Client: The target is a bacterial microcompartment protein homohexamer, and the binder is an 81-residue minibinder.
Target sequence: MGDALGLIETKGLVACIEAADAMCKAANVELIGYENVGSGLVTAMVKGDVGAVKAAVDSGVESAQRIGEVVTSLVIARPHNDINKIVSHYKIAD
Starting binder sequence: SPLDEAIERELESGGDVNVAPGGNPKYIKILDEVFKKLKRILKERGLGEEEIRKLSKEEFDKLNEEFEKIFREEFIKRLRQ

The two are predicted to dock like this:
Amino acid sequence: MGDALGLIETKGLVACIEAADAMCKAANVELIGYENVGSGLVTAMVKGDVGAVKAAVDSGVESAQRIGEVVTSLVIARPHNDINKIVSHYKIAD
Amino acid sequence: SPLDEAIERELESGGDVNVAPGGNPKYIKILDEVFKKLKRILKERGLGEEEIRKLSKEEFDKLNEEFEKIFREEFIKRLRQ
């Protein structure tokens, strides 16, 4: 199981559900996180091999964009232990 | 547990909810179950991709608000189990 991290942030939960569903169907990735930072910005996070995560995020963005707005998408090939702190800090500091 | 209580408090208050990557398998399982239920609700309402695209902005915003409430309720229910 790879350690690459993929994330998609949408305006609203409905598009985020679609993004998460498409990510998991498109490649061998596991949904591992959810974050709501208020005001309807919602993020779904997956992990897997870097190739799988890239394919999943590409598919998830495409699917979510058909019904809503994708605000951010990221693939982190080798997340470090401190990445959890960085992601959490960034979301808190917005 | 203290973590369960903290997450429940955030969900009840409408505050931020963050399930860290590689986090507790219990919360990942609950997240998966809740997302699957939300997809099922969309299907039951006949809200596929095409139908969602036909919603007005106001209707789409209301759907998002409703689904956020359902998510929080369903997650809390499973935390208490």
């Amino acid at each position: 199981m790879g350690d690459a991290l993929g994330l998609i942030e949408t305006k609203g939960l409905v598009a985020c559900i679609e993004a998460a569903d498409a990510m998991c169907k498109a490649a061998n990735v596991e949904l591992i996180g959810y974050e709501n930072v208020g005001s309807g910005l919602v993020t779904a996070m997956v992990k897997g091999d870097v190739g799988a995560v890239k394919a999943a995020v590409d598919s998830g963005v495409e699917s979510a964009q058909r019904i809503g707005e994708v605000v951010t998408s990221l693939v982190i090939a080798r997340p470090h232990n401190d990445i959890n702190k960085i992601v959490s800090h960034y979301k808190i500091a917005d | 547990s203290p973590l369960d209580e903290a997450i429940e408090r955030e969900l009840e208050s409408g505050g931020d909810v963050n399930v860290a990557p590689g986090g507790n398998p219990k919360y990942i399982k609950i997240l998966d179950e809740v997302f699957k239920k939300l997809k099922r609700i969309l299907k039951e309402r006949g809200l596929g991709e095409e139908e969602i695209r036909k919603l007005s902005k106001e209707e789409f915003d209301k759907l998002n608000e409703e689904f956020e409430k359902i998510f929080r309720e369903e997650f809390i229910k499973r935390l208490r189990q």
Every structure and outcome here is computed: we discuss predicted shifts in binding, and none has been measured. The first mutant is F60E+F67I, both on the binder's helix 4. How does it compare with the starting design?

Consultant: It scores far below the starting design, which remains the best design so far. The binder's F60 rests on target V14, and F67 covers target V14 and I17. E60 makes only slight contact with target I67 and G68, while I67 on the binder reaches target L13 and V14. A charge replacing a greasy ring probably hurts here, but the pair can't be separated.

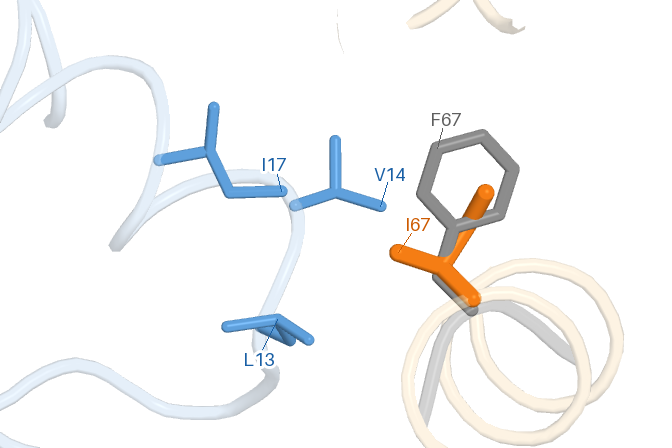
F67I near target L13, V14 and I17, with the old side chain in gray, the new one in orange and the target in blue. Each close-up shows one of several predicted models, with close polar atoms joined by dashes; the text counts only contacts that most of the models share.

Client: Next is F35H+K39R, on helix 2 of the binder.

Consultant: This mutant underperforms the best design so far in silico, by a plain margin, so neither mutation is kept. F35 sits among target L13, I17, A20, L31 and Y34. H35 loses L13 and Y34 as packing partners, though it gains a hydrogen bond to Y34. R39 keeps K39's salt bridges to target E18 and D21 but also comes near the like-charged K25. The more polar ring at 35 may suit this greasy site less well, though R39 could share the blame.

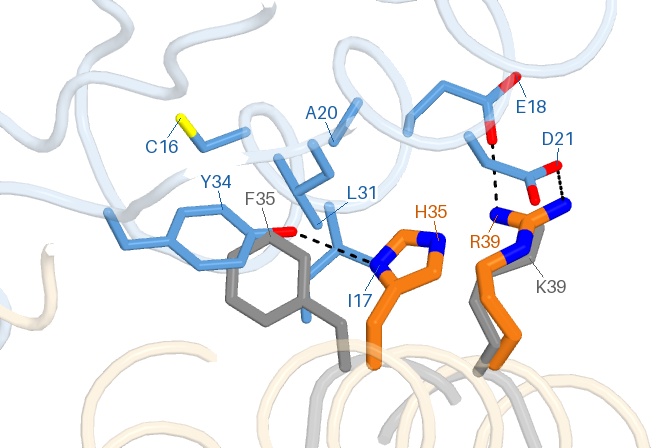
F35H and K39R near target C16, I17, E18, A20, D21, L31 and Y34.

Client: What about V19T+F71W, one on the binder's strand and one on helix 4?

Consultant: Predicted binding is far weaker, and the best design so far stands. The contacts don't say why. V19 pairs backbone to backbone with target Y34; in the mutant, T19 instead uses its side chain to hydrogen-bond to Y34's backbone. W71 still touches target L13 and Y34, just as F71 does. Either mutation could be responsible.

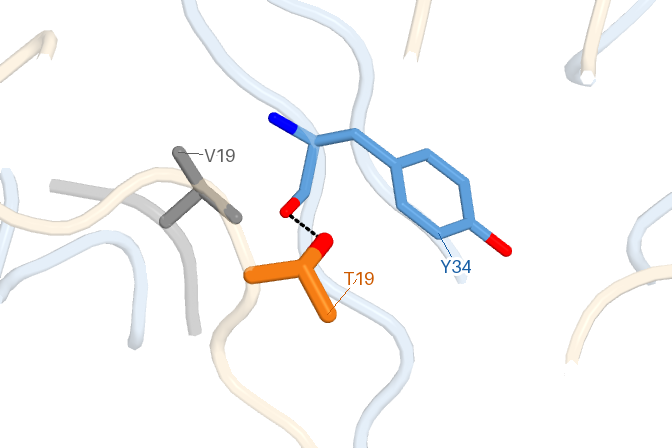
V19T near target Y34, with the old binder laid onto the new pose.

Client: Then a single mutation, I28K, on helix 2.

Consultant: On its own, it is expected to reduce affinity greatly, so I28 stays. I28 packs against target I32, and K28 leans on target E30 instead. The opposite charges of K28 and E30 might look attractive, but the prediction suggests that they don't repay the loss of a greasy contact.

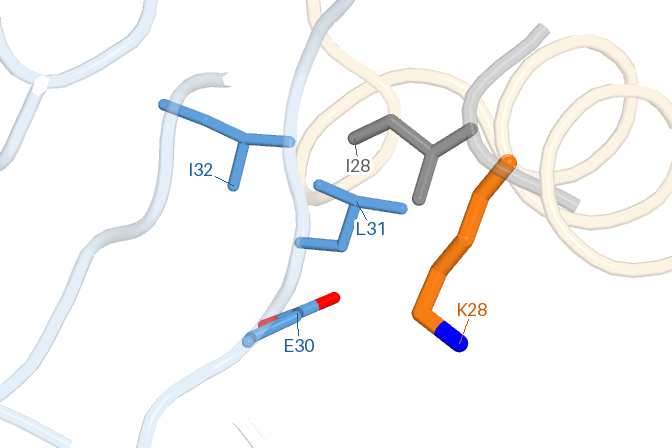
I28K near target E30, L31 and I32.

Client: The same position comes up again in I28L+L38R. Both are on helix 2.

Consultant: This mutant scores far below the best design so far, which is unchanged. L38 normally covers target I17, while I28 touches target I32. The model can't place either new side chain reliably, so there are no new contacts to interpret. Putting a positive charge where L38 met a greasy residue is a likely problem, but I28L is not cleared by this result.

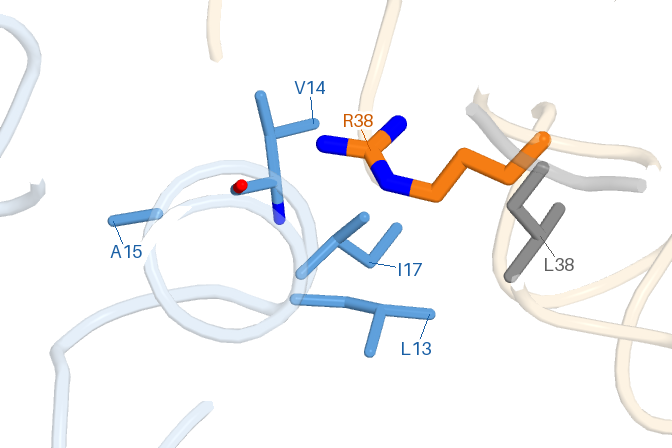
L38R near target L13, V14, A15 and I17, laid onto the earlier design's pose.

Client: How does F67D+F71V do, with both changes on helix 4?

Consultant: Much worse: predicted binding drops far below that of the best design so far, and both phenylalanines are retained. F67 lies on target V14 and I17, and F71 on target L13 and Y34. Neither replacement has a dependable modelled position. The pair removes two aromatic rings and adds a negative charge, which plausibly weakens a greasy surface, but the two effects can't be told apart.

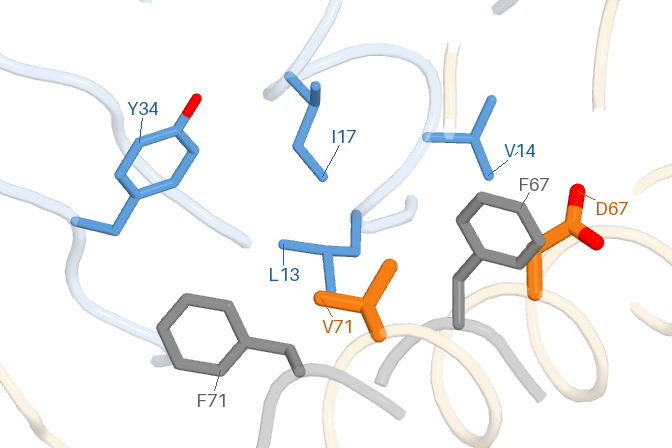
F67D and F71V near target L13, V14, I17 and Y34.

Client: And R53N+L63V, on helices 3 and 4?

Consultant: It underperforms in silico by a large margin, and the best design so far carries on without it. R53 packs along target R66 and I67; N53 keeps only a hydrogen bond from its side chain to the backbone of R66. L63 rests on target V14, which the smaller V63 hardly reaches. Both changes shorten a side chain, so lost contact is a reasonable explanation, with the shares unknown.

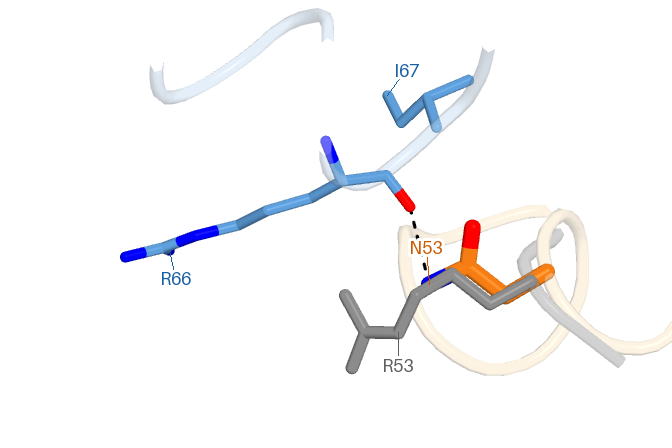
R53N near target R66 and I67.

Client: Now F35V alone, back at the helix 2 position tried earlier as histidine.

Consultant: F35V scores far below the best design so far, so F35 remains. Of the five target residues that F35 touches, V35 keeps only Y34, losing L13, I17, A20 and L31. The binder's K39 also loses its salt bridge to target E18. Valine is greasy but small, so the likely lesson is that this site needs size as well as a nonpolar surface.

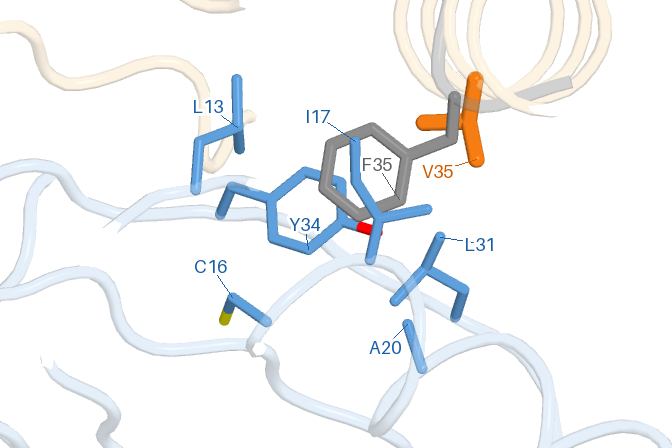
F35V near target L13, C16, I17, A20, L31 and Y34.

Client: F67Y keeps an aromatic ring on helix 4. Is that enough?

Consultant: Not according to the prediction: binding is weaker than in the best design so far, plainly though not drastically, and F67 is kept. Y67 still packs on target V14 but loses I17, while the binder's N18 picks up target Y90. The added hydroxyl makes the ring more polar, which may be unwelcome beside these greasy residues.

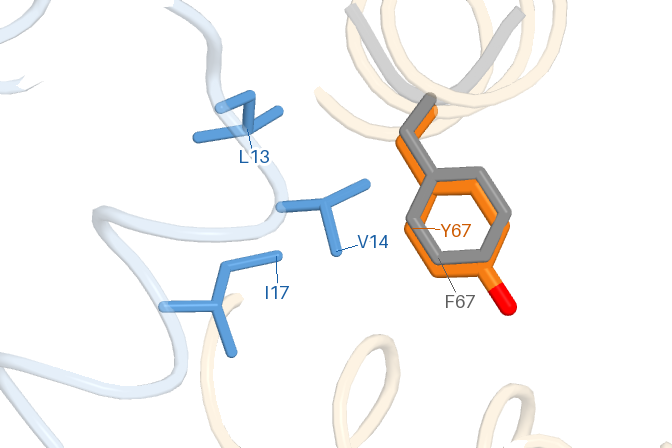
F67Y near target L13, V14 and I17.

Client: Moving to the loop before the binder's strand, what does G15I+D16Q do?

Consultant: It scores level with the best design so far, so neither mutation is adopted. Position 15 has no lasting contact with the target before or after. D16 packs on target V37, whereas Q16 shifts to target N36, packing on it and hydrogen-bonding to it. The binder's P21 loses its contact with target I32, and that loss may offset what Q16 gains.

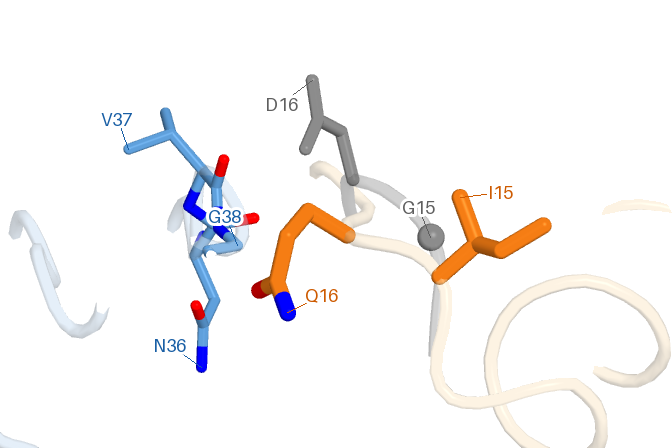
G15I and D16Q near target N36, V37 and G38.

Client: E68W puts a large aromatic on helix 4. What happens?

Consultant: Predicted binding barely moves, and E68 stays in the best design so far. E68 hydrogen-bonds to target N36; W68 gives that up and packs on target L13 and V42. Nearby, the binder's D16 turns from target V37 to N36, N18 gains a hydrogen bond to N36's backbone, and V17 loses its backbone pairing there. The gains and losses may roughly cancel.

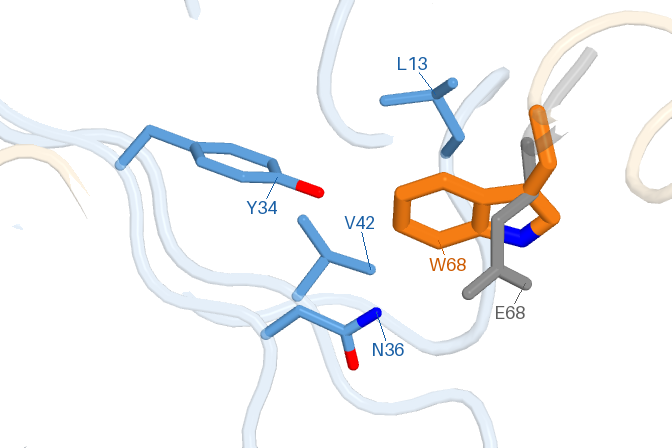
E68W near target L13, Y34, N36 and V42.

Client: What if both helix 4 phenylalanines become leucine, as F60L+F67L?

Consultant: The mutant matches the best design so far in silico, with no gain to justify keeping it. L60 and L67 both still pack on target V14, although position 67 loses I17. Elsewhere on the binder, L38 gains target L13 and I52 gains target V14. Leucine is also greasy and fairly large, which may be why the pair is tolerated.

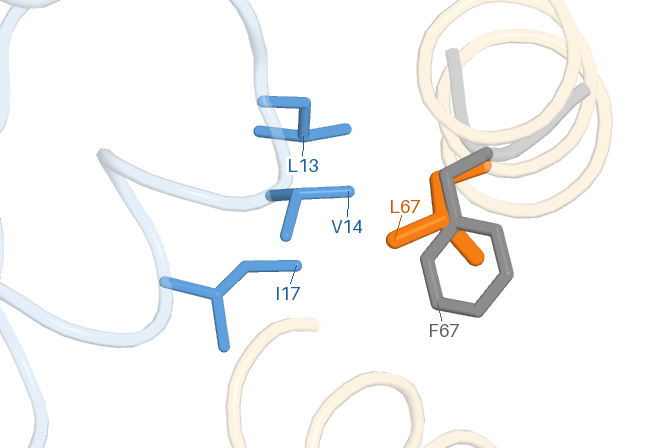
F67L near target L13, V14 and I17.

Client: Back in the loop, D16P is tried alone.

Consultant: It outperforms the best design so far in silico by a plain margin, so D16P is carried forward. D16 touches target V37; P16 touches both V37 and G38. The binder's P21 loses target I32 in the process. A nonpolar side chain probably suits V37 better than a charged one.

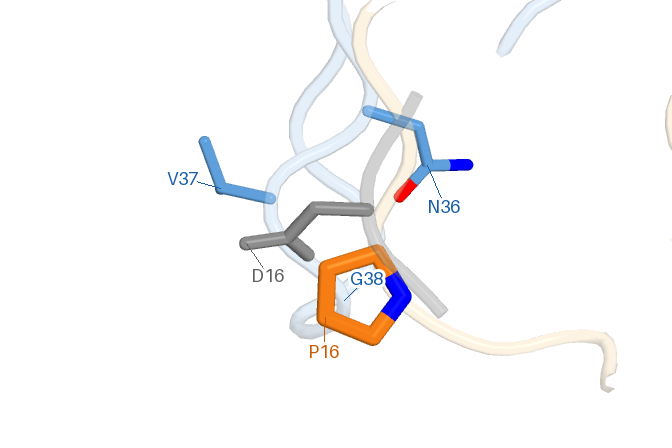
D16P near target N36, V37 and G38.

Client: With P16 in place, how about V19I+G22E, on the strand and the loop after it?

Consultant: Predicted binding is stronger, again plainly, and both mutations join P16 in the best design so far. I19 keeps V19's backbone pairing and packing with target Y34. G22 only grazes target V87 and S88, and E22 has no settled contact here. The binder's F35 even loses target L13. The contacts therefore don't explain the gain, and neither mutation can claim it alone.

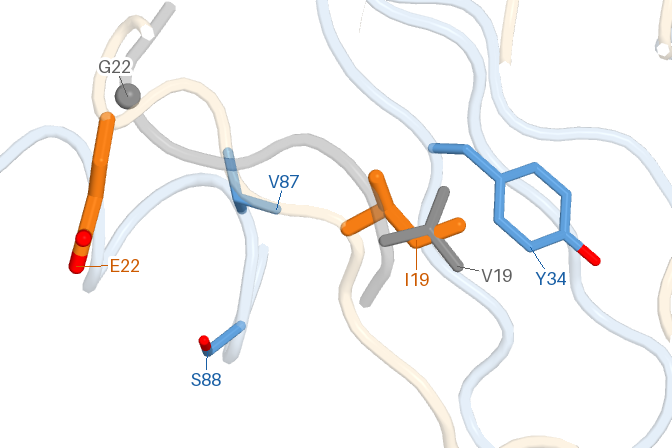
V19I and G22E near target Y34, V87 and S88.

Client: Next, A6E+E49K, on helices 1 and 3.

Consultant: There is no real change in score, so the best design so far stays as it is. Position 6 has no steady target contact either way. E49 forms a salt bridge with target R66 and packs on R66 and I67. K49 gives up the salt bridge, hydrogen-bonds to target S63, and packs on E18 and I67. The binder's I52 gains target V14 while L42 loses it. These exchanges may balance.

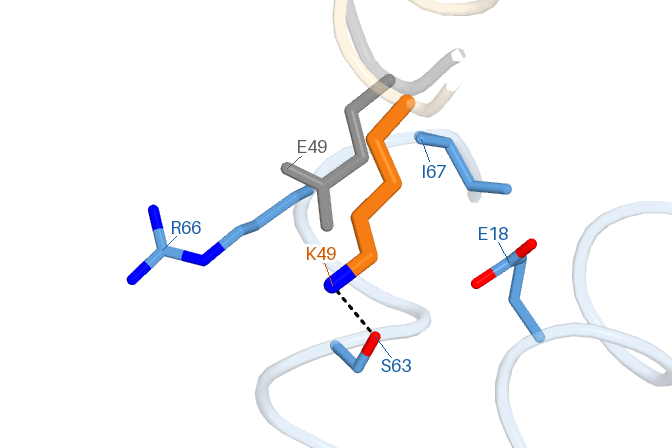
E49K near target E18, S63, R66 and I67.

Client: And L31Y, in the middle of helix 2?

Consultant: This single mutation is expected to reduce affinity severely, and the binder keeps its leucine. The binder's L31 packs on target L31, G33 and Y34; Y31 holds G33 and Y34 but exchanges target L31 for I32. That modest shift doesn't account for so large a drop. Tyrosine's greater bulk and polar hydroxyl may fit poorly here.

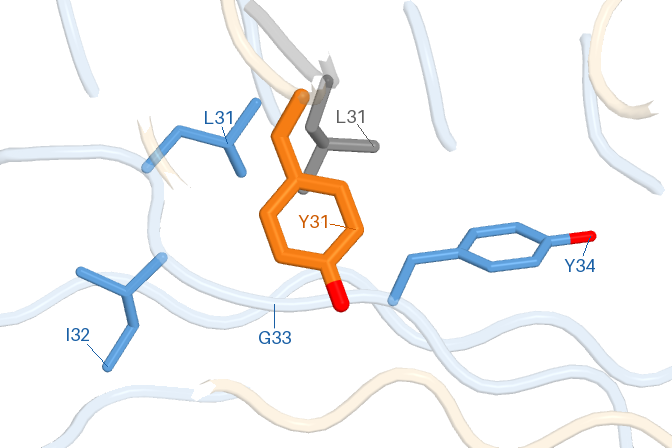
L31Y near target L31, I32, G33 and Y34.

Client: E49K returns with a different partner, in P21A+E49K.

Consultant: This mutant scores above the best design so far by a plain margin, and both mutations are carried forward. A21 keeps P21's packing on target I32 and adds a backbone-to-backbone hydrogen bond with it. The binder's E22 now pairs with and packs on I32 too, despite lying near the like-charged target D3. K49 loses the salt bridge and sits near the like-charged R66. The binder's I28 loses I32, and R53 loses R66. The new backbone bonds may outweigh these costs, though the pair was not split.

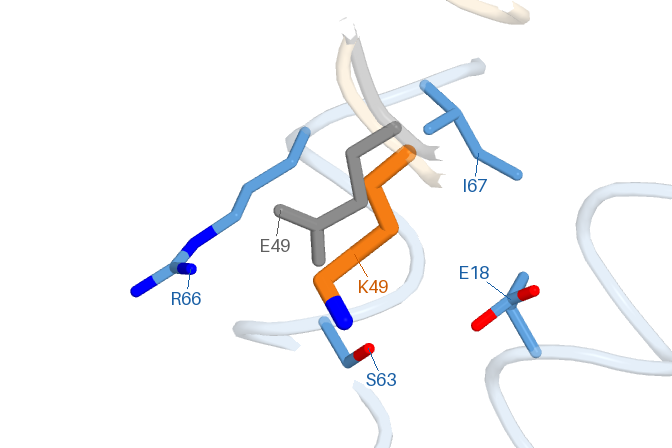
E49K near target E18, S63, R66 and I67.

Client: So which design is the overall best?

Consultant: It is this last one, carrying D16P, V19I, P21A, G22E and E49K, and it scores far above the starting design.
Final binder sequence: SPLDEAIERELESGGPVNIAAEGNPKYIKILDEVFKKLKRILKERGLGKEEIRKLSKEEFDKLNEEFEKIFREEFIKRLRQ

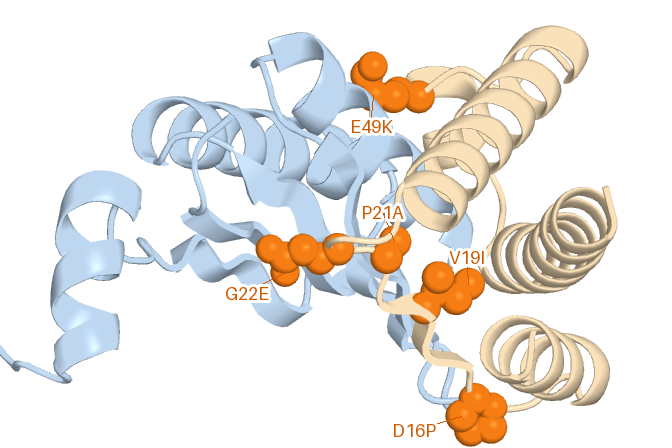
The whole final complex, with the target in pale blue, the binder in pale orange and the side chains that differ from the start as orange spheres.

Client: What does this target want from a binder?

Consultant: The predictions favor a broad greasy face on helices 2 and 4, set against target L13, V14, I17 and A20. Position 35 carries much of it and favors a large nonpolar aromatic: valine alone fails badly, and histidine also loses, though alongside K39R. Position 67 favors phenylalanine over tyrosine. Leucine at both 60 and 67 is tolerated, while the mutants bringing acids to either position score far lower, always with a second change.

Along helix 2, position 28 should stay greasy rather than become lysine, and position 31 should stay leucine rather than tyrosine. K39 suits the acidic target residues E18 and D21.

The binder's strand should keep its backbone pairing with target Y34 and N36. Isoleucine at 19 is compatible with a gain, but it arrived with G22E. In the loops, proline at 16 suits target V37, and alanine at 21 accompanies new backbone bonds to I32. In the final model, E22 also forms salt bridges with target K47 and R78.

Some positions are more forgiving. E68 can become tryptophan at no predicted cost, and K49 is accepted in two pairs despite losing its salt bridge to R66. What to avoid, above all, is putting charge or extra polarity into the greasy center, or trimming the side chains that fill it.